Mutating a minibinder against UDP-glycosyltransferase 87A2-like

The target was UDP-glycosyltransferase 87A2-like from fabids, possibly a single domain of it: MNVTRLGNGVCHVVAMPYPGRGHVNPMINFCKILVSKTPNDILITFVVTEEWLGYIGADPKPDAIRFATIPNVVPSERQRAADFPSFYEAVMMKMEAPFERLLDLLEPPPTVIIGCVELRWPIALANRRTIPVKAFWTMSASFCSMLHHL

The starting design was this 67-residue minibinder: MPKYADVIFKIRYKGKTEYLSFIVLAENAEEFIKMKLAELKKLKGVEVLSIKVIDLDGVPLLDLEFN

Predicted structure:
Amino acid sequence: MNVTRLGNGVCHVVAMPYPGRGHVNPMINFCKILVSKTPNDILITFVVTEEWLGYIGADPKPDAIRFATIPNVVPSERQRAADFPSFYEAVMMKMEAPFERLLDLLEPPPTVIIGCVELRWPIALANRRTIPVKAFWTMSASFCSMLHHL
Amino acid sequence: MPKYADVIFKIRYKGKTEYLSFIVLAENAEEFIKMKLAELKKLKGVEVLSIKVIDLDGVPLLDLEFN
Repeated sequence: MNVTRLGNGVCHVVAMPYPGRGHVNPMINFCKILVSKTPNDILITFVVTEEWLGYIGADPKPDAIRFATIPNVVPSERQRAADFPSFYEAVMMKMEAPFERLLDLLEPPPTVIIGCVELRWPIALANRRTIPVKAFWTMSASFCSMLHHL
Repeated sequence: MPKYADVIFKIRYKGKTEYLSFIVLAENAEEFIKMKLAELKKLKGVEVLSIKVIDLDGVPLLDLEFN
């Protein structure tokens, strides 16, 4: 169990995936599992870019999961294929500041941050703010597939 | 239905005890621990004290103590 109650209130989880289908979908599914195990004790703010919110659309989800957006500070998914290094650089250099500003606006305040292991800045940011943080790693199957084809 | 687990490393760094927490697929936990131990061994001043693996229901799956 990686979700703890802090005091007598709802645990507010802020989830920050690496922006990509191989990371967004697994983390949404993990969040659904968390809610199913603690349905009235958890609020999840799932943070995506404005572009990714559009891709997700209005698919059904538990009421305990809400989306929040940060501006499209990274290249589009179409541009990702054309210039992956620029996309990766933007993820590492441009997403932290808008994410931190979003954290300042969230109500209730976050009690834990969960970020993909590929993103190093959510861990450092959480530590600076004394917010508990967990890293999310589910790329084993996808990662192994890429290695077999290299 | 994927089964997730929390992998918790208790470490000592600069004289302080710290905890590193990772959410992984339970089936991949052993592979993840091997990889992460190798990474931590390369860091100066980091001593791994224990590793615990706990499923999402709070059931301990693994508890390793290193001194």

Nobody measured binding here; every structure and every outcome came from a computer prediction.

Our first mutant changed binder Ser21 to Tyr, Val24 to Arg, Asn28 to Tyr and Gly58 to Phe. In the presence of these mutations, predicted binding appeared greatly diminished. On the binder's second strand, Ser21 had hydrogen-bonded to target Lys134, and Val24 had rested against target Trp137. Now the binder could not be placed reliably. Bulkier side chains may have crowded that strand, but no single mutation could be blamed. The starting design remained the running best.

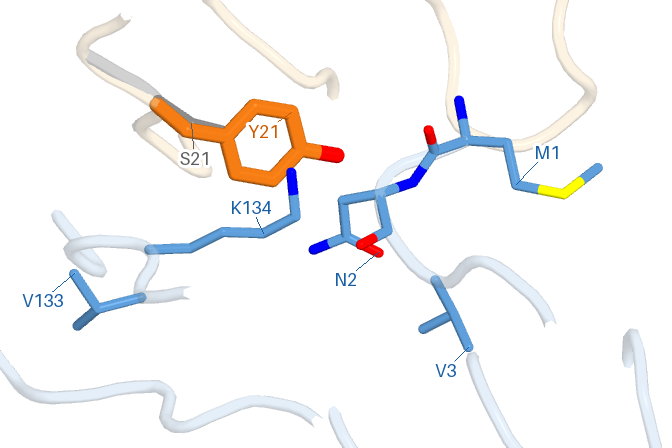
Ser21 to Tyr, laid onto the earlier pose, with the old side chain gray, the new one orange, and target residues including Val133 and Lys134 blue. The close-ups each come from a single predicted structure, whose polar contacts are dashed; the discussion ignores those that don't recur across predictions.

If the binder took on Ser21 to Pro and, in a loop, Asp55 to Phe, its engagement was expected to be severely impaired. The backbone of Ser21 had paired with target Ala135, while Asp55 had only grazed target Met1. No dependable arrangement emerged for this mutant, and it was dropped. Proline has no hydroxyl and suits strands poorly, which made it a plausible suspect.

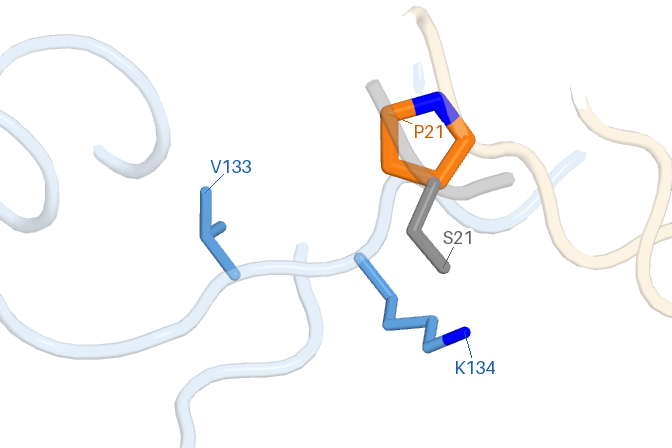
Ser21 to Pro, beside target Val133 and Lys134.

With Phe22 to Tyr and Asn28 to Gln, the binder's modelled hold on the target tightened. Tyr22, on the second strand, kept the old contact with target Ala135 and added Val117. In the first helix, Asn28 had scarcely reached target Trp137, whereas Gln28 lay against Trp137 and Met139 and hydrogen-bonded to the Met139 backbone. Glutamine's extra length may have helped, although the two effects could not be separated. This became the running best.

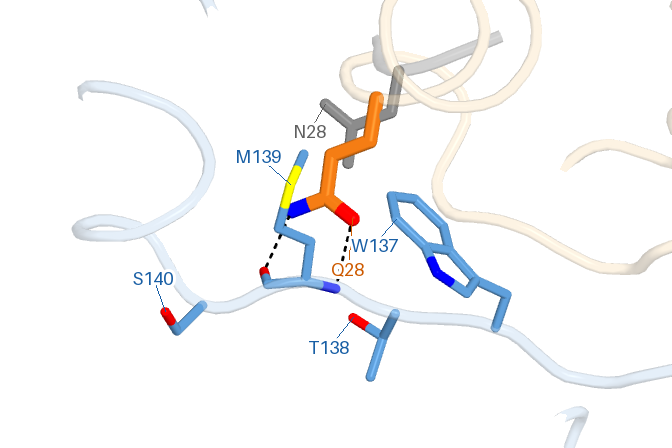
Asn28 to Gln, with target Trp137 through Ser140.

Next came Asp6 to Ile, Ser21 to Ile, Gln28 to Thr and Glu31 to Asn. In their presence, computed binding appeared much weaker. Binder Asp6, on the first strand, had formed a salt bridge with target Lys134, and Ser21 a hydrogen bond; isoleucine could supply neither. The two helix residues had both touched target Met139. Any of these changes might explain why no trustworthy complex emerged, and none was kept.

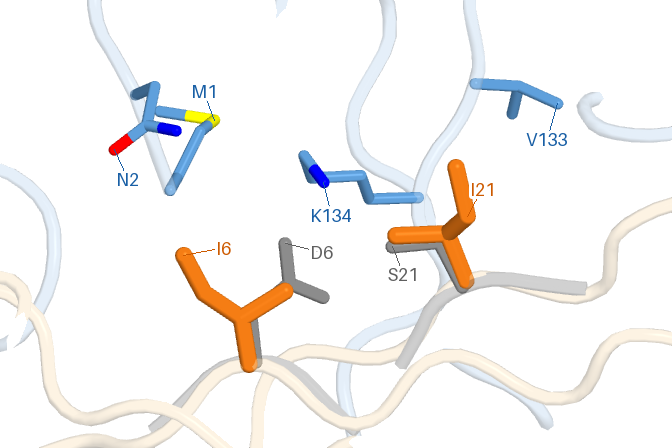
Ser21 to Ile and Asp6 to Ile, laid onto the earlier pose near target Met1 and Lys134.

If the binder took on Tyr4 to Ile, Asp6 to Glu, Tyr22 to Gln and Ile23 to Thr, its engagement was predicted to be impaired. Tyr4 and Ile23 had covered a hydrophobic patch around target Phe30 and Phe136. The mutant sat differently, with Ile4 against target Phe84 and Tyr88, Glu6 paired with target Arg80, Gln22 beside target His23, and Thr23 hydrogen-bonded to target Tyr18 and Arg80. Smaller or more polar side chains probably suited the original site less well. The running best stood.

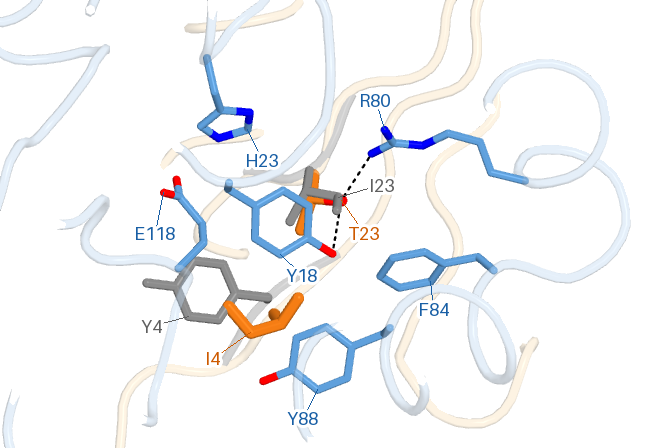
Ile23 to Thr and Tyr4 to Ile, with the old binder laid onto the new pose near target Tyr18, Arg80, Phe84 and Tyr88.

With Tyr4 to Trp and Ile23 to Met, the predicted hold loosened sharply. Both strand positions had touched target Phe30 and Phe136, and the Ile23 backbone had paired with target Ala135 and Trp137. Afterward the binder's position was uncertain, and the pair was discarded. Hydrophobicity alone was apparently not enough: tryptophan may have been too bulky, or methionine too flexible.

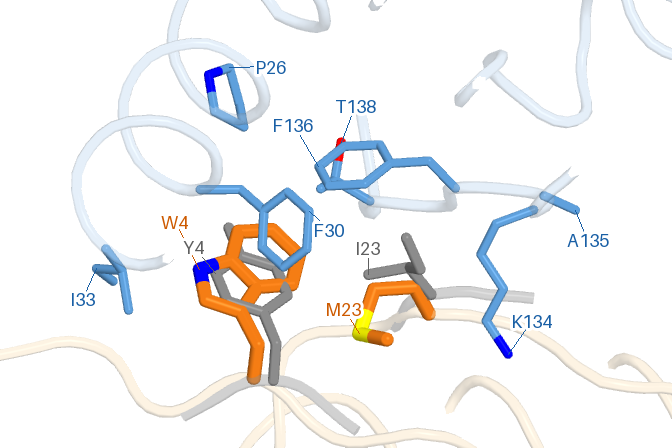
Ile23 to Met and Tyr4 to Trp, among target Phe30, Ile33, Lys134 and Phe136.

In the presence of Asp6 to Phe and Asp55 to Gly, predicted binding appeared heavily diminished. Phenylalanine could not replace the salt bridge from Asp6 to target Lys134, and the mutant found no convincing placement. Asp55 had made only a glancing contact with target Met1, so the lost bridge seemed the likelier cause, though glycine could also have slackened the loop. Neither mutation went forward.

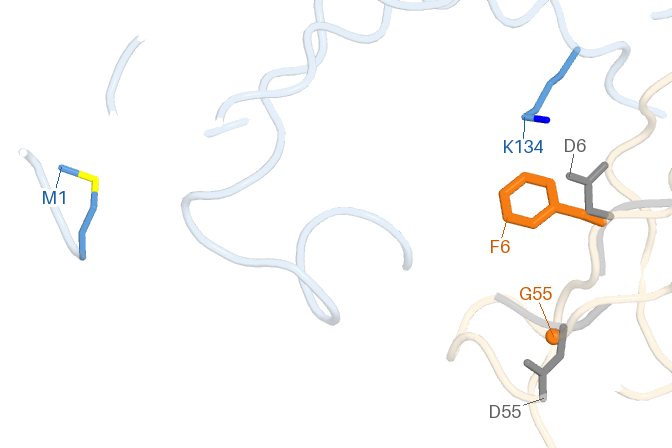
Asp6 to Phe and Asp55 to Gly, with target Met1 and Lys134.

If the binder took on Asp6 to Thr alone, its engagement was expected to suffer badly. Here we had a clean comparison. Threonine is small, polar and comfortable in a strand, yet the complex could no longer be modelled with any certainty. That pointed to the negative charge facing target Lys134 as the important feature, and Asp6 stayed.

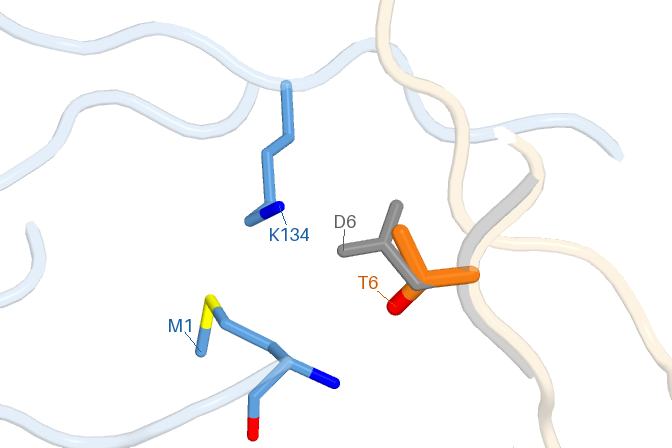
Asp6 to Thr, laid onto the earlier pose beside target Met1 and Lys134.

With Pro2 to Ile and Lys41 to Glu, the computed hold loosened. Pro2, in the binder's opening loop, had leaned on target Ile33, while Ile2 merely brushed Ile33 and Asn29. Helix position 41 had no lasting contact either way. Binder Tyr4 gained a hydrogen bond to the backbone of target Pro26, but binder Met1 left target Ile33, and Ser21 lost its backbone pairing with target Ala135. Proline's rigidity may have steadied this end of the binder. The running best was retained.

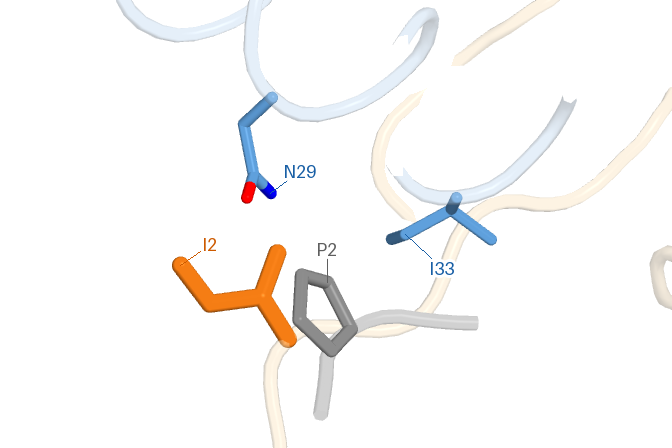
Pro2 to Ile, near target Asn29 and Ile33.

In the presence of Ser21 to Asp, predicted binding appeared enhanced. The backbone pairing with target Ala135 survived, and serine's hydrogen bond to target Lys134 became a salt bridge. Tyrosine, proline and isoleucine here had all belonged to losing combinations; aspartate was short and negatively charged, which probably made it a better partner for the lysine. This mutant became the running best.

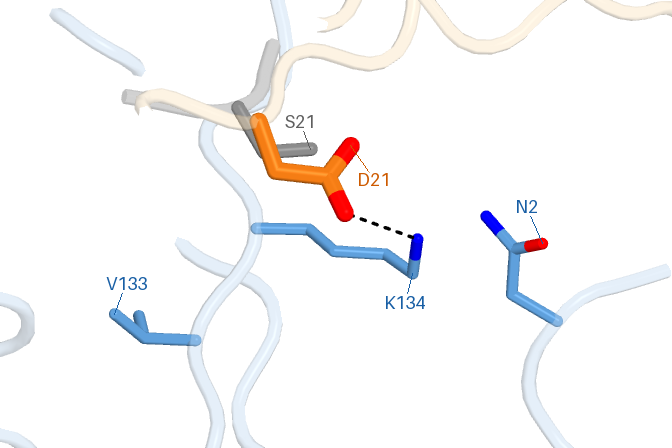
Ser21 to Asp, with target Asn2, Val133 and Lys134.

If the binder then took on Glu18 to Lys, Lys36 to Leu, Leu43 to Val and Asp63 to Glu, its engagement was predicted to be enhanced. None of these positions had consistently touched the target. Now the binder shifted, with helix residue Leu36 meeting target Met146 and loop residue Val43 meeting target Leu150. On the strands, Lys18 just skimmed Leu150 and Glu63 stayed clear. Binder Tyr13 and Leu20 also reached Leu150, and Leu20 met target His149, although Tyr22 left target Val117. A broader hydrophobic interface was a reasonable explanation, and all four mutations were carried forward.

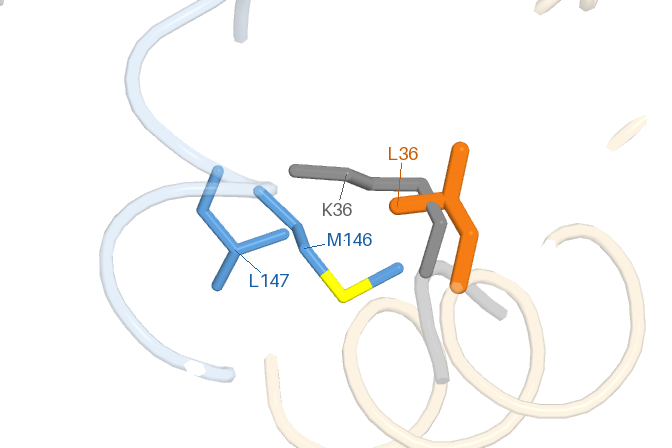
Lys36 to Leu, beside target Met146 and Leu147.

With Tyr22 to Met, Phe32 to Ile, Met35 to Trp and Val43 to Trp, the modelled hold loosened greatly. Tyr22 had touched target Ala135 and His149 and hydrogen-bonded to the Met146 backbone; Met22 lay against target Trp137 instead. Helix positions 32 and 35 kept Trp137 but both lost Met146. Trp43 still reached target Leu150, while binder Tyr13 no longer did. A poorer fit around Met146 may have been responsible, and the set was rejected.

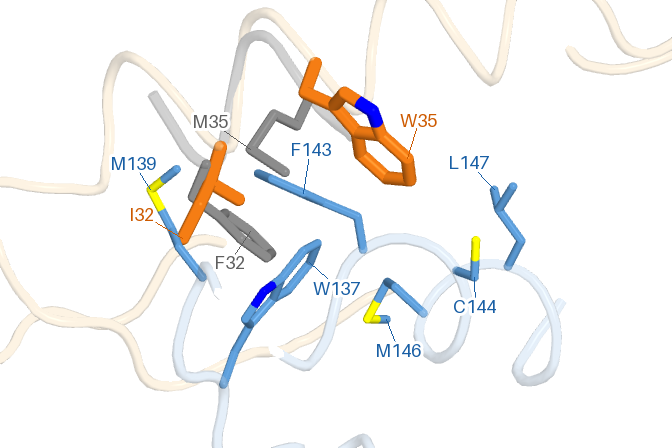
Met35 to Trp and Phe32 to Ile, among target Trp137, Met139, Phe143, Met146 and Leu147.

In the presence of Met35 to Trp and Asp57 to Trp, computed binding appeared diminished. Met35 had fitted against target Trp137, Phe143 and Met146, but the rigid ring reached only Trp137. In the loop, Trp57 still touched target Lys37, without aspartate's salt bridge. Either loss could have mattered, and the running best did not change.

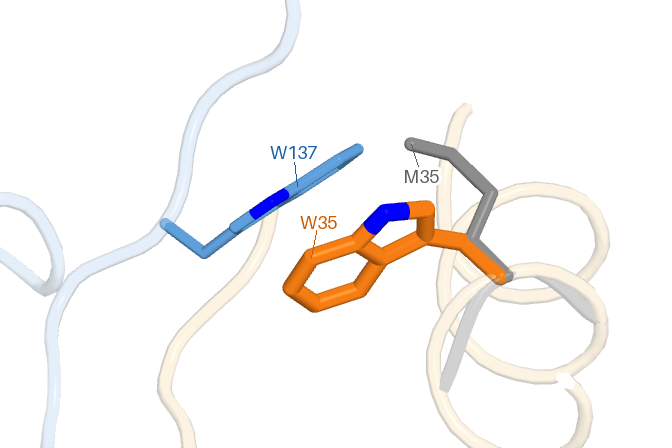
Met35 to Trp, with the old binder laid onto the new pose beside target Trp137.

With Tyr13 to Lys, the predicted hold was essentially unchanged. On the first strand, tyrosine had rested on target Leu150, which lysine hardly reached. That particular contact therefore seemed to contribute little. With no clear gain, the running best kept Tyr13.

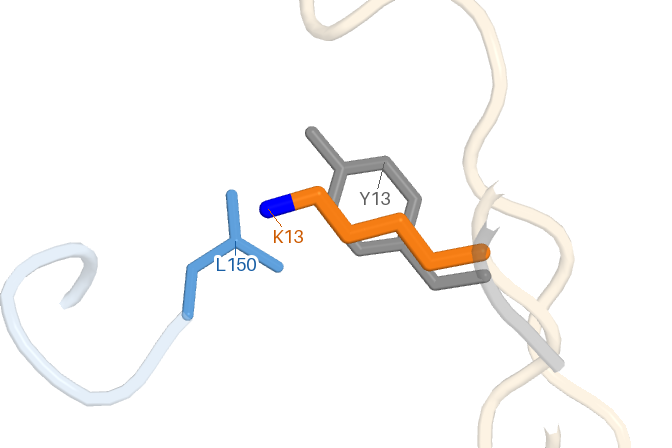
Tyr13 to Lys, next to target Leu150.

If the binder took on Met1 to Gly, Tyr4 to Val, Asp21 to Ser and Glu39 to Asp, its engagement was expected to be greatly impaired. Binder Met1 and Tyr4 had covered target Ile33, with Tyr4 also on Phe30 and Phe136. Asp21 had paired with target Lys134, and helix residue Glu39 had touched target Phe143 and Leu147. Every replacement was smaller, and no reliable complex resulted. Earlier designs had tolerated Ser21, so the other mutations probably contributed. All four were dropped.

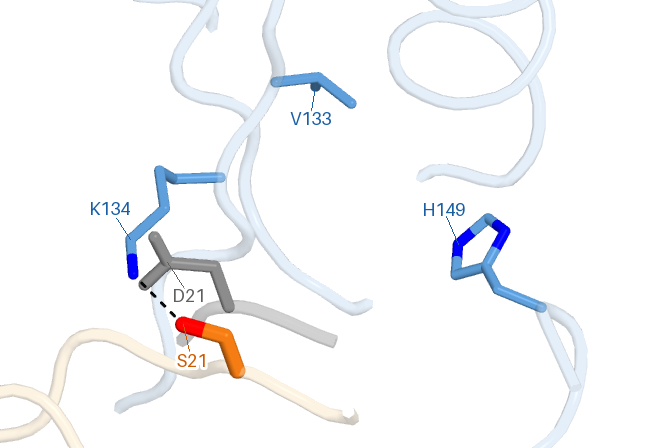
Asp21 to Ser, with target Val133, Lys134 and His149.

With Ala26 to Glu and Leu40 to Lys, both in the first helix, the computed hold tightened. Their own contacts did not explain it: position 26 stayed off the target, and Lys40 only grazed target Leu147, where leucine had sat snugly. Elsewhere, binder Ile11, Met35 and Leu36 gained contacts with target Leu150, Ser142 and Leu147, respectively, while some other contacts with His149 and Leu150 disappeared. The benefit may have been indirect. This became the running best.

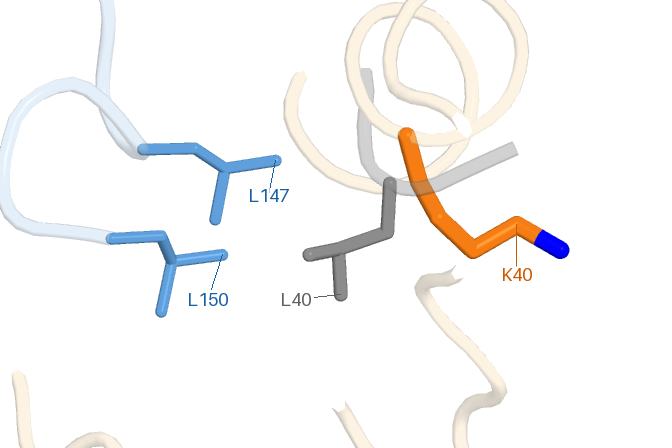
Leu40 to Lys, near target Leu147 and Leu150.

In the presence of Tyr22 to Phe, predicted binding appeared sharply diminished. The ring still lay against target Ala135, but removing the hydroxyl cost the hydrogen bonds to target His149 and the Met146 backbone. Binder Ile11 and Tyr13 also lost target Leu150, and Leu20 lost His149. Phenylalanine had served in the starting design, before the interface extended this far, so the hydroxyl had probably become an anchor for the newer contacts. Tyr22 stayed.

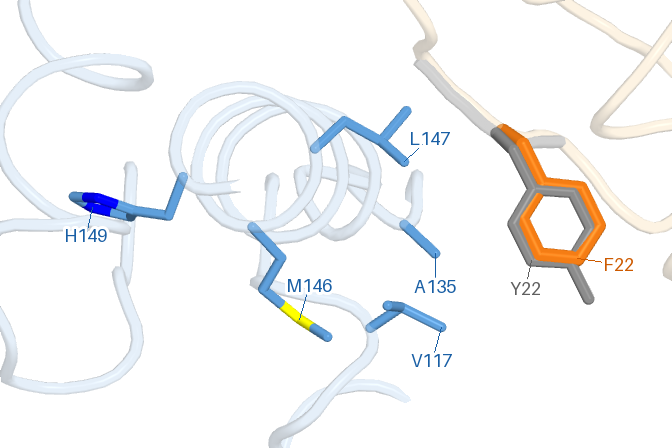
Tyr22 to Phe, among target Val117, Ala135, Met146 and His149.

The best design overall thus carried Glu18 to Lys, Ser21 to Asp, Phe22 to Tyr, Ala26 to Glu, Asn28 to Gln, Lys36 to Leu, Leu40 to Lys, Leu43 to Val and Asp63 to Glu. It was predicted to bind far better than the start, with a confidently modelled interface.

Its sequence was: MPKYADVIFKIRYKGKTKYLDYIVLEEQAEEFIKMLLAEKKKVKGVEVLSIKVIDLDGVPLLELEFN

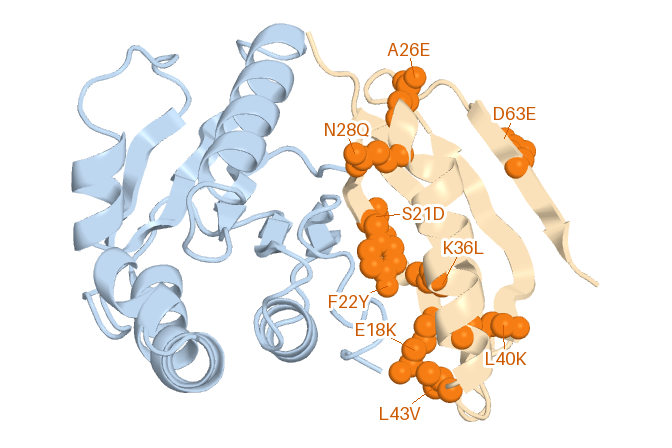
The whole final complex, with the target pale blue, the binder pale orange, and side chains that differ from the start as orange spheres.

So what did this target want from a binder? The predictions favored a strand paired with the backbone of target Ala135 and Trp137, with short acidic side chains at binder positions 6 and 21 facing target Lys134. They also favored tyrosine at binder position 22, hydrogen-bonding to target Met146 and His149. Single mutations supported each of those three side chains.

The remaining preferences rested on contacts and combined mutations. Binder Tyr4 and the branched Ile23 covered target Phe30 and Phe136, with Pro2 against target Ile33. Binder Val24, Gln28, Phe32 and Met35 surrounded target Trp137, and hydrophobic side chains at 32, 35 and 36 met target Met146. At the edges, binder Glu39 hydrogen-bonded around target Ser145, and Asp57 paired with target Lys37. The predictions argued against removing the charge at binder position 6 or the hydroxyl at 22 and, less directly, against proline or bulky residues at 21, tryptophan at 35, and reshaping the side chains at 4 and 23.